Engineer: The target is Ferrous iron transport protein A: MRLCEVEPGRSVRVKRITGGPVGRFMEMGLLPGTEVKVVKRAPLGDPIEVIVRGYRLSLRLEEAKYLEVE

The starting nanobody, numbered sequentially along its chain, is: QVQLQESGGGLEQPGGSLRLSCATSGVDYDRTFLGWYRQAPGKQRELVATFGKDDVIIYADFVEGRFTISRDNAKNTVYLQMNGLRPEDTAVYYCHAVDNDQSRPPPPHYWGQGTQVTVSS

Here is the predicted structure of the unmutated complex.
């Protein structure tokens, strides 16, 4: 399952980074083993807001698709 | 204290090979991701490859199968085997660590001093 597919209100854990802006993911702490909670989607469905390590991030679905989660 | 020390850089001809080494200390290998970045003159530092707990996480697209990252836990060393070298691979190569300590936002990042790789044109 990809992070872009996770319904709001769910918490998931990053399993693998499959591509995209990997350096940015590492700087933001979106690393394998990290818990991510999907808080909401913007009214048009993009971007999504997530909580990572207690802080909020906004991610485009185009970015989130590169994060495999479980 | 995390310490990273690179070695193995040098001058090569196109098509040549080099093996970079990064001696590491103070690293929790169960949660720390180790990798290589490079910075060419006038360019931003860019990811080359990252190694996770037991396997490769990713290679940058420009690697095109020419480089292999590996780790020898017994020697506390991360390697970058560079084959098929091209002039555009000329850069300072930095060893990098990110400690995925979930209690620290953001996770701490550590850098080596860099080793120069030069591929003649």
């Amino acid at each position: 399952m990809r992070l872009c597919e996770v319904e709001p209100g769910r918490s998931v854990r990053v399993k693998r980074i499959t591509g995209g802006p990997v350096g940015r993911f590492m700087e933001m702490g979106l690393l394998p083993g990290t818990e991510v909670k999907v808080v909401k989607r913007a009214p048009l469905g993009d971007p999504i807001e997530v909580i990572v390590r207690g802080y909020r991030l906004s991610l485009r679905l185009e970015e989130a698709k590169y994060l495999e989660v479980e | 204290q995390v310490q990273l020390q690179e070695s193995g850089g040098g001058l090569e001809q196109p098509g040549g090979s080099l093996r970079l080494s990064c001696a590491t200390s103070g690293v929790d290998y169960d949660r720390t991701f180790l990798g290589w970045y490079r910075q060419a003159p006038g360019k931003q530092r860019e990811l080359v490859a990252t190694f996770g707990k037991d396997d490769v996480i990713i290679y940058a697209d420009f690697v095109e199968g020419r480089f292999t990252i590996s780790r020898d836990n017994a020697k506390n060393t991360v390697y970058l085997q560079m084959n098929g070298l091209r002039p555009e691979d000329t850069a300072v190569y930095y060893c990098h660590a990110v400690d995925n300590d979930q209690s620290r936002p953001p996770p701490p990042h550590y850098w080596g001093q860099g080793t120069q790789v030069t591929v003649s044109s």

Analyst: Every structure and binding outcome here comes from prediction, not measurement.

Engineer: Is the target predicted to be bound less tightly after F33→V/I57→L/D101→Q?

Analyst: Yes, less tightly, so the starting design remains the incumbent. Binder F33 in CDR1 lies against target L31 and P32, binder I57 only grazes the surface, and binder D101 has a backbone hydrogen bond with target R53. The variant has no reliable pose. Losing the ring may cost nonpolar contact, but that mutation isn't isolated.

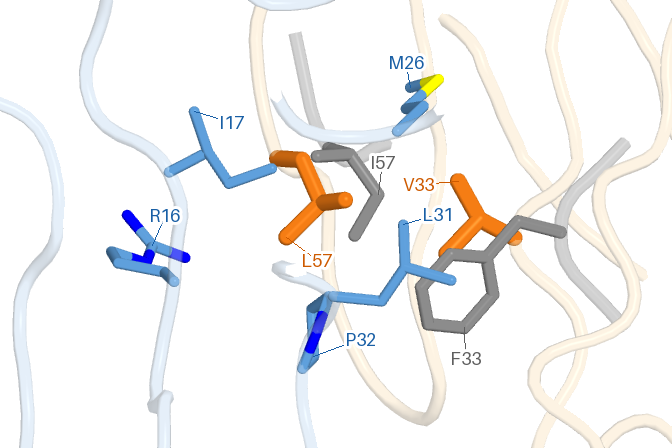
F33→V/I57→L near target I17, L31 and P32, with old side chains gray, new ones orange and target residues blue. Throughout, dashed lines are the polar contacts of just the one model drawn; only those that persist from model to model count as bonds in the text.

Engineer: Is I58→Y/R104→L/P106→K a stronger predicted binder than the incumbent?

Analyst: Yes, stronger, and all three mutations carry forward. In CDR2, Y58 keeps isoleucine's contact with target V22 but not G19. In CDR3, position 104 loses its backbone hydrogen bond to target R53, and 106 stays peripheral. Binder Y37 and L47 replace T50 against target M26, while binder Q102 gains a hydrogen bond to target G33's backbone. No single mutation can take the credit.

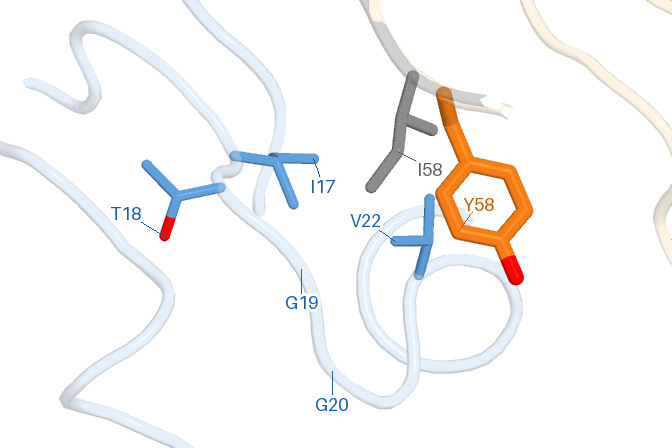
I58→Y near target I17, G19 and V22.

Engineer: Tell me plainly whether V98→L helps or harms predicted binding.

Analyst: It helps, giving a new incumbent. Valine at this CDR3 position touches target L31; leucine, one carbon larger, reaches M26 too. Binder F33 and T50 now meet that methionine in place of Y37 and L47, and binder K53 meets target P32. Fuller coverage of this hydrophobic patch probably outweighs binder N100's lost hydrogen bond to target T34.

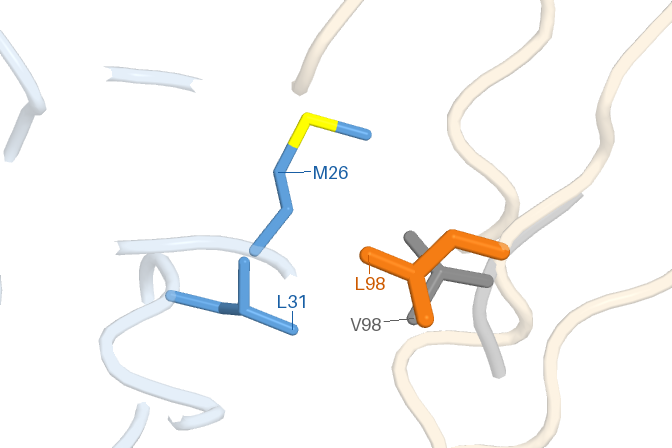
V98→L beside target M26 and L31.

Engineer: Does N100→S/D101→L/P105→K improve modelled binding, or is it a liability?

Analyst: It's a large predicted liability, leaving no dependable pose. All three sit in CDR3. Binder N100 rests on target L31 and hydrogen-bonds to target R53 and P32's backbone. Binder D101 also bonds to that arginine, which binder P105 skims. Serine may be too short to preserve asparagine's links.

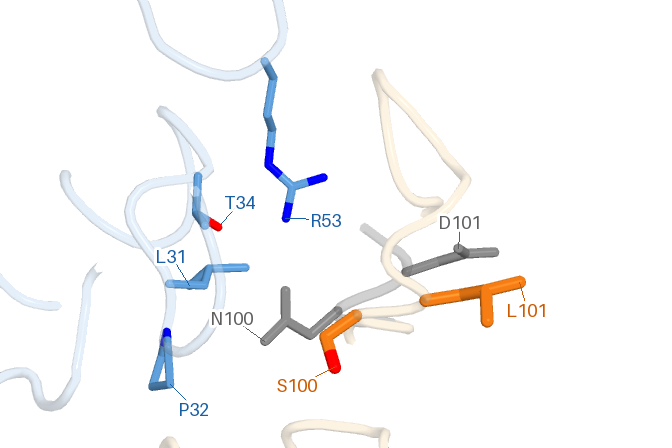
N100→S/D101→L laid onto the incumbent's pose, near target L31, P32 and R53.

Engineer: Should we expect looser binding after Q102→F/P105→S/P107→Y?

Analyst: Yes, far looser in the prediction, and the binder can't be placed reliably. In the incumbent's CDR3, Q102 hydrogen-bonds to target T34, and P107 nestles against target G29, L31 and R53. Phenylalanine lacks glutamine's polar group, and removing two prolines may slacken the loop.

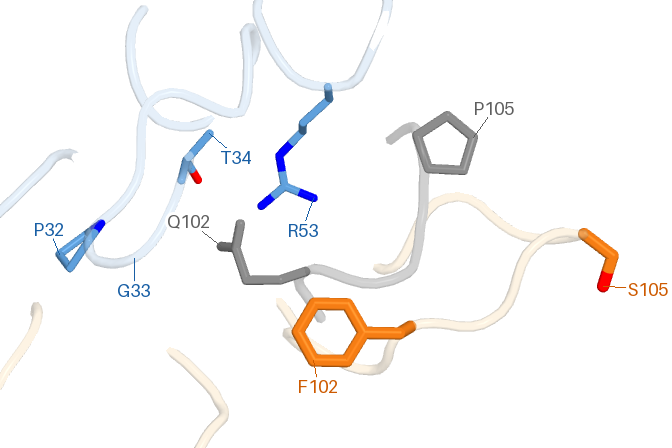
Q102→F/P105→S overlaid on the incumbent's pose, near target G33, T34 and R53.

Engineer: Is F33→Y/H96→G/L98→F computed to bind more strongly than the incumbent?

Analyst: No, the computed binding is much weaker, and the pose shifts. Binder Y33 keeps target M26 and L31 but loses P32. Binder G96 gives up histidine's faint contact with target M26, and binder F98 leaves the hydrophobic patch for target E27. The larger ring may fit poorly where leucine sat, though the three effects can't be separated.

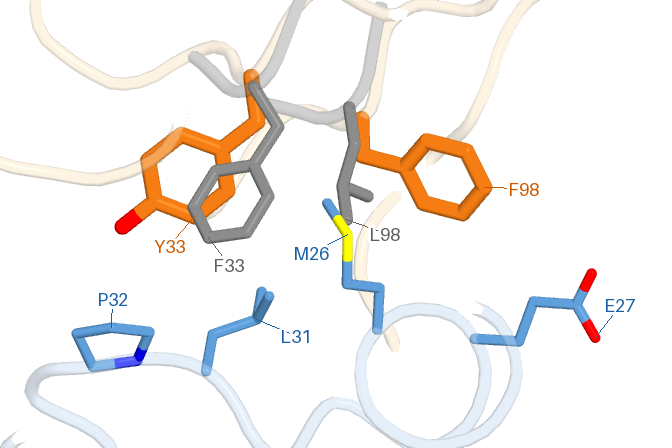
F33→Y/L98→F among target M26, E27, L31 and P32.

Engineer: In the predictions, does N100→L/D101→S/L104→S help or harm?

Analyst: It harms predicted binding greatly, and no trustworthy pose emerges. In the incumbent, all three CDR3 residues hydrogen-bond to target R53, the latter two through backbone. Leucine can't reproduce asparagine's side-chain bonds, and the serines might alter the loop's shape.

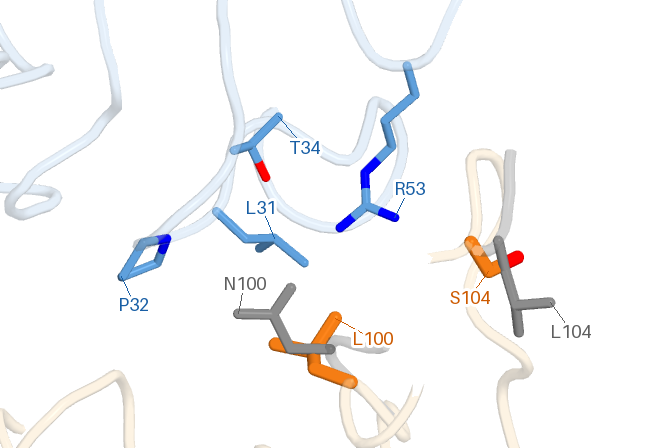
N100→L/L104→S laid onto the incumbent's pose, beside target L31, P32 and R53.

Engineer: Is N100→D/P107→E/H109→L a predicted improvement or a liability?

Analyst: A severe liability, with no settled pose to inspect. It alters binder N100's polar links, P107's snug fit at target G29 and L31, and binder H109's light touch on target M26 and E27. A charged glutamate seems ill suited to proline's site, but any of the three could contribute.

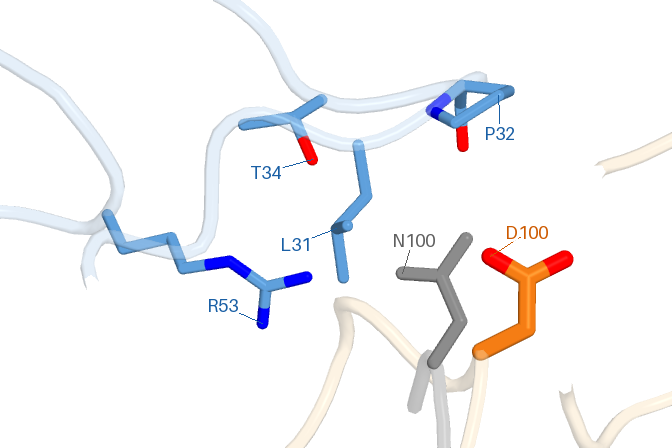
N100→D overlaid on the incumbent's pose, near target L31, P32 and R53.

Engineer: Will the modelled grip on the target loosen after F33→Y/N100→D/H109→K?

Analyst: No, it's predicted to be far tighter, and this becomes the incumbent. Binder D100 trades asparagine's hydrogen bonds for a salt bridge with target R53, still touching L31. Binder K109 forms another with target E27, which binder H96 now hydrogen-bonds as well. Binder Y33 covers target M26 and L31 but releases P32. Pairing both charges plausibly drives the gain. F33→Y and N100→D each appeared in a losing design, so a poor combination doesn't condemn every member.

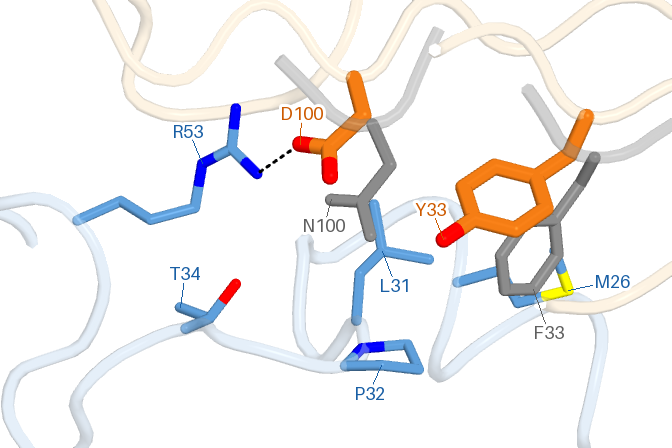
F33→Y/N100→D with target M26, L31 and R53.

Engineer: Is Y58→F/P105→S/P107→E expected to be a stronger binder than this incumbent?

Analyst: No, it's expected to be far weaker, and its placement is uncertain. Binder Y58 now hydrogen-bonds to target I17's backbone, presumably through the hydroxyl that phenylalanine lacks. Binder P105 lies on target Y55, and binder P107 on target E27, G29 and L31. Glutamate there could be repelled by E27.

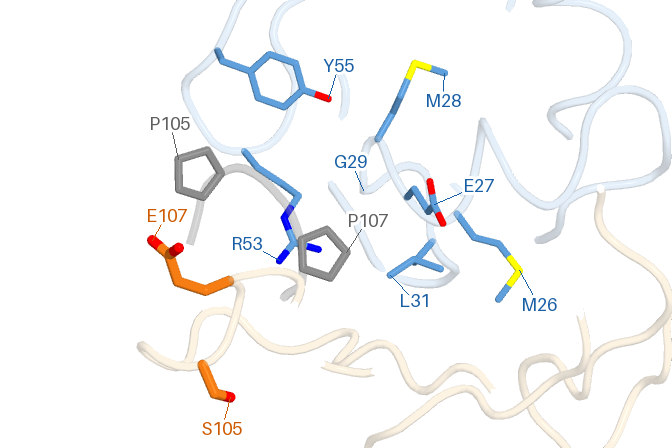
P105→S/P107→E laid onto the incumbent's pose, near target E27, G29, R53 and Y55.

Engineer: Plainly, does Y33→I help or harm computed binding?

Analyst: It harms it. Binder I33 still touches target M26 and L31, as tyrosine does, while binder P107 exchanges target E27 and L31 for R53. The contacts at 33 don't explain the loss; perhaps a flat ring covers the patch better than a branched chain.

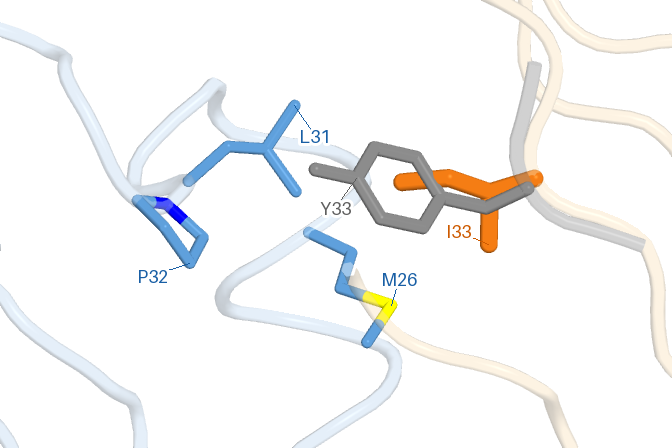
Y33→I beside target M26, L31 and P32.

Engineer: Does L98→S improve predicted binding, or is it a liability?

Analyst: It's a major liability. The incumbent's L98 presses against target M26 and E27, whereas small, polar serine scarcely reaches M26. The hydrogen bonds from binder Y58 and H96 also disappear. Together with leucine's advantage over valine, this suggests the position needs enough hydrophobic reach.

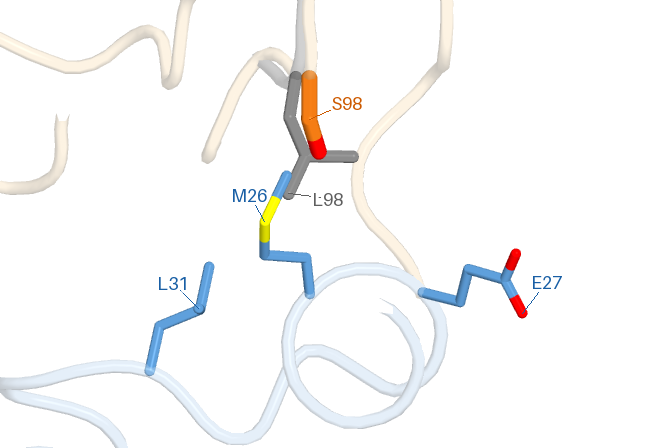
L98→S beside target M26, E27 and L31.

Engineer: Is the target predicted to be held less tightly after D100→S/D101→Y/P107→F?

Analyst: Yes, far less, with no convincing pose. Serine removes the charge that pairs with target R53. Bulky rings replace binder D101, backbone-bonded to that arginine, and compact P107, which sits against target G29. Lost attraction and crowding are both plausible.

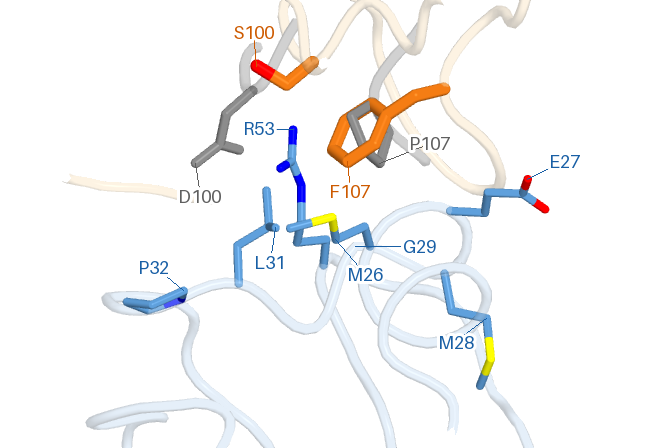
D100→S/P107→F near target E27, G29, L31 and R53.

Engineer: Does Y33→N make a stronger modelled binder than the incumbent?

Analyst: No, a weaker one. Where tyrosine covers target M26 and L31, asparagine merely brushes L31. Binder K53 also loses target P32, and binder Y58 loses target I17. With isoleucine falling short too, a broad aromatic surface seems to matter here.

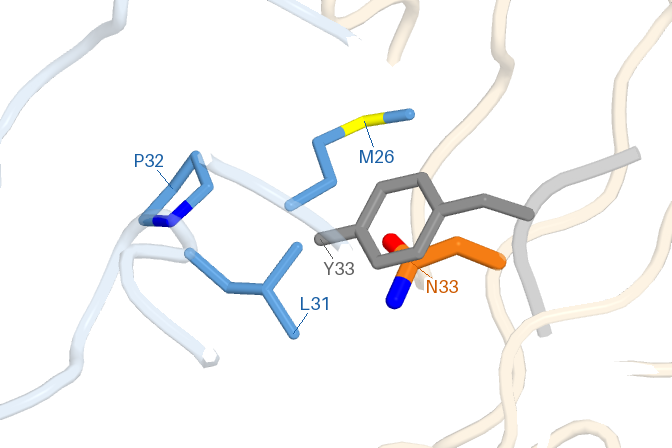
Y33→N near target M26, L31 and P32.

Engineer: Tell me whether D100→Q is predicted to help or harm.

Analyst: It harms predicted binding greatly. Neutral, longer glutamine loses the salt bridge to target R53 and most of the contact with L31, while binder P107 slips off target E27 and L31. As a lone mutation, it's the clearest evidence for aspartate here, though both charge and length change.

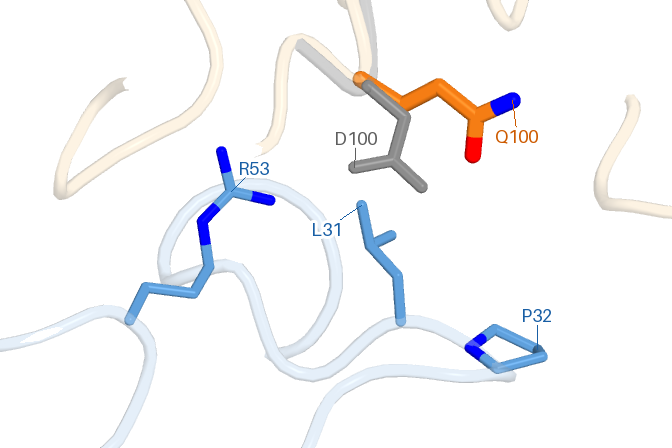
D100→Q beside target L31, P32 and R53.

Engineer: Is P105→T/P107→E/K109→N a computed gain or a liability?

Analyst: A heavy liability, leaving the pose unresolved. Asparagine can't keep binder K109's salt bridge to target E27, and glutamate at 107 would put a like charge near that same residue. The prolines lying against target Y55 and G29 go too, so loop shape may suffer as well.

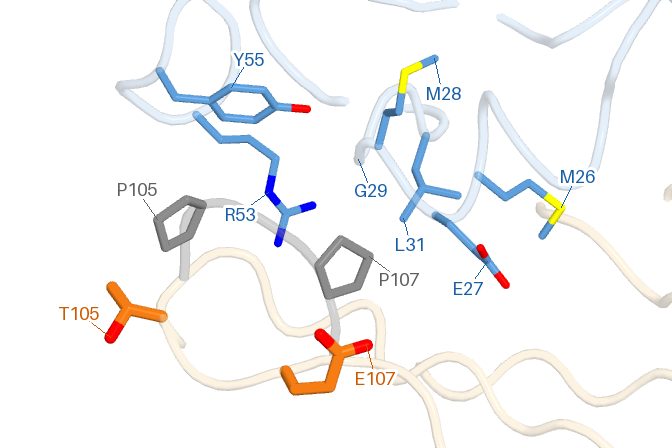
P105→T/P107→E overlaid on the incumbent's pose, near target E27, G29 and Y55.

Engineer: Will predicted binding be less tight after Y58→M/L104→V/K106→P?

Analyst: Yes, much less. Binder M58 retains target V22 but loses both the packing and the hydrogen bond at I17. Binder V104 keeps the backbone bond to target R53, though neighbouring binder P105 loses its own. Proline at 106 only skims target Y55, where lysine lay against it. Either loop could account for the drop.

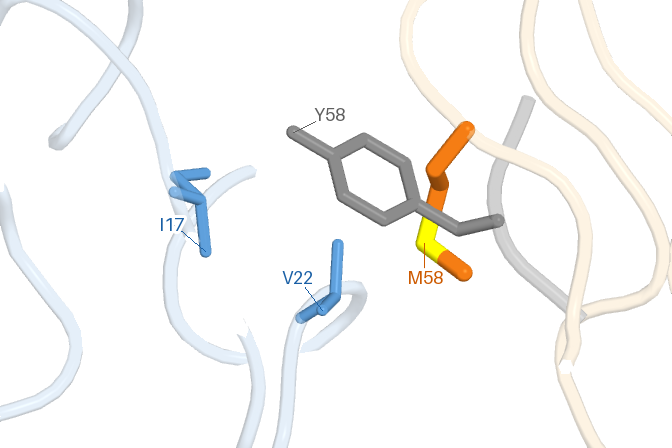
Y58→M beside target I17 and V22.

Engineer: Is F51→R/L104→V/K106→S a stronger predicted binder than the incumbent?

Analyst: No, weaker. In CDR2, F51 just reaches target M26, and arginine makes no consistent contact. Binder V104 again preserves the backbone bond, but S106 leaves target Y55, and binder Y58 loses target I17. Those losses may outweigh new contacts at target L31 and P32.

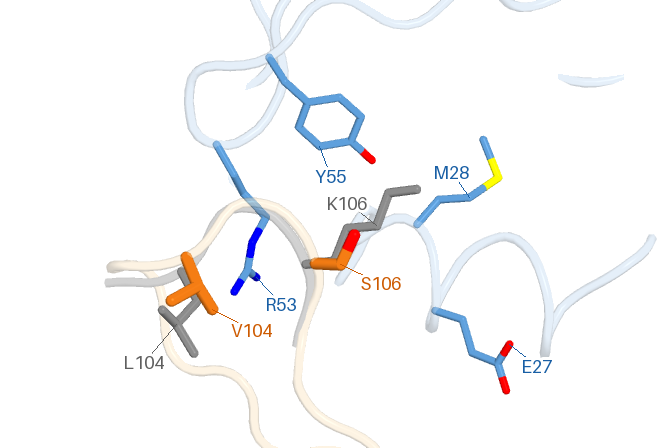
L104→V/K106→S near target E27, R53 and Y55.

Engineer: Which design is best overall?

Analyst: The one carrying F33→Y/I58→Y/V98→L/N100→D/R104→L/P106→K/H109→K, with a confidently modelled interface and far better predicted binding than the start: QVQLQESGGGLEQPGGSLRLSCATSGVDYDRTYLGWYRQAPGKQRELVATFGKDDVIYYADFVEGRFTISRDNAKNTVYLQMNGLRPEDTAVYYCHALDDDQSLPKPPKYWGQGTQVTVSS

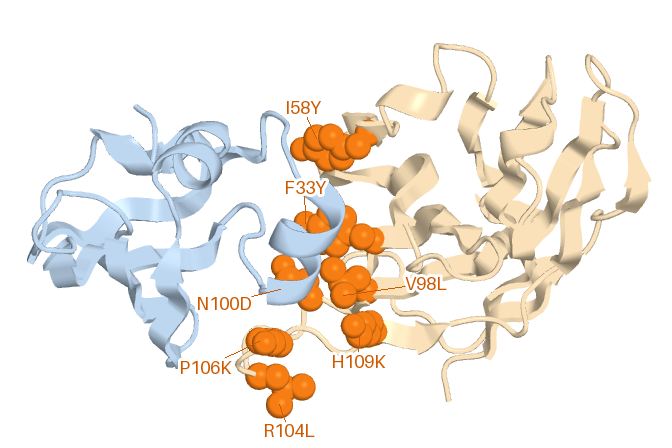
The whole final complex, with the target pale blue, the binder pale orange and side chains that differ from the start as orange spheres.

Engineer: What does this target want from a binder?

Analyst: The predictions favor covering target M26 and L31 with an aromatic ring at binder 33, supported by leucine at 98, and pairing target R53 with aspartate at binder 100. Single mutations support those three choices. From combined mutations, they also favor lysine at binder 109 opposite target E27, and tyrosine at binder 58 against target I17 and V22.

The favored CDR3 makes backbone hydrogen bonds to target R53 from positions 101, 104 and 105, rests P105 and K106 on target Y55, and tucks P107 against target G29. Avoid small polar residues at binder 33 or 98, and neutral replacements for D100. Be wary of replacing those two prolines, especially with bulk or negative charge at 107: every design that changes either lacks a reliable pose, though always alongside other mutations.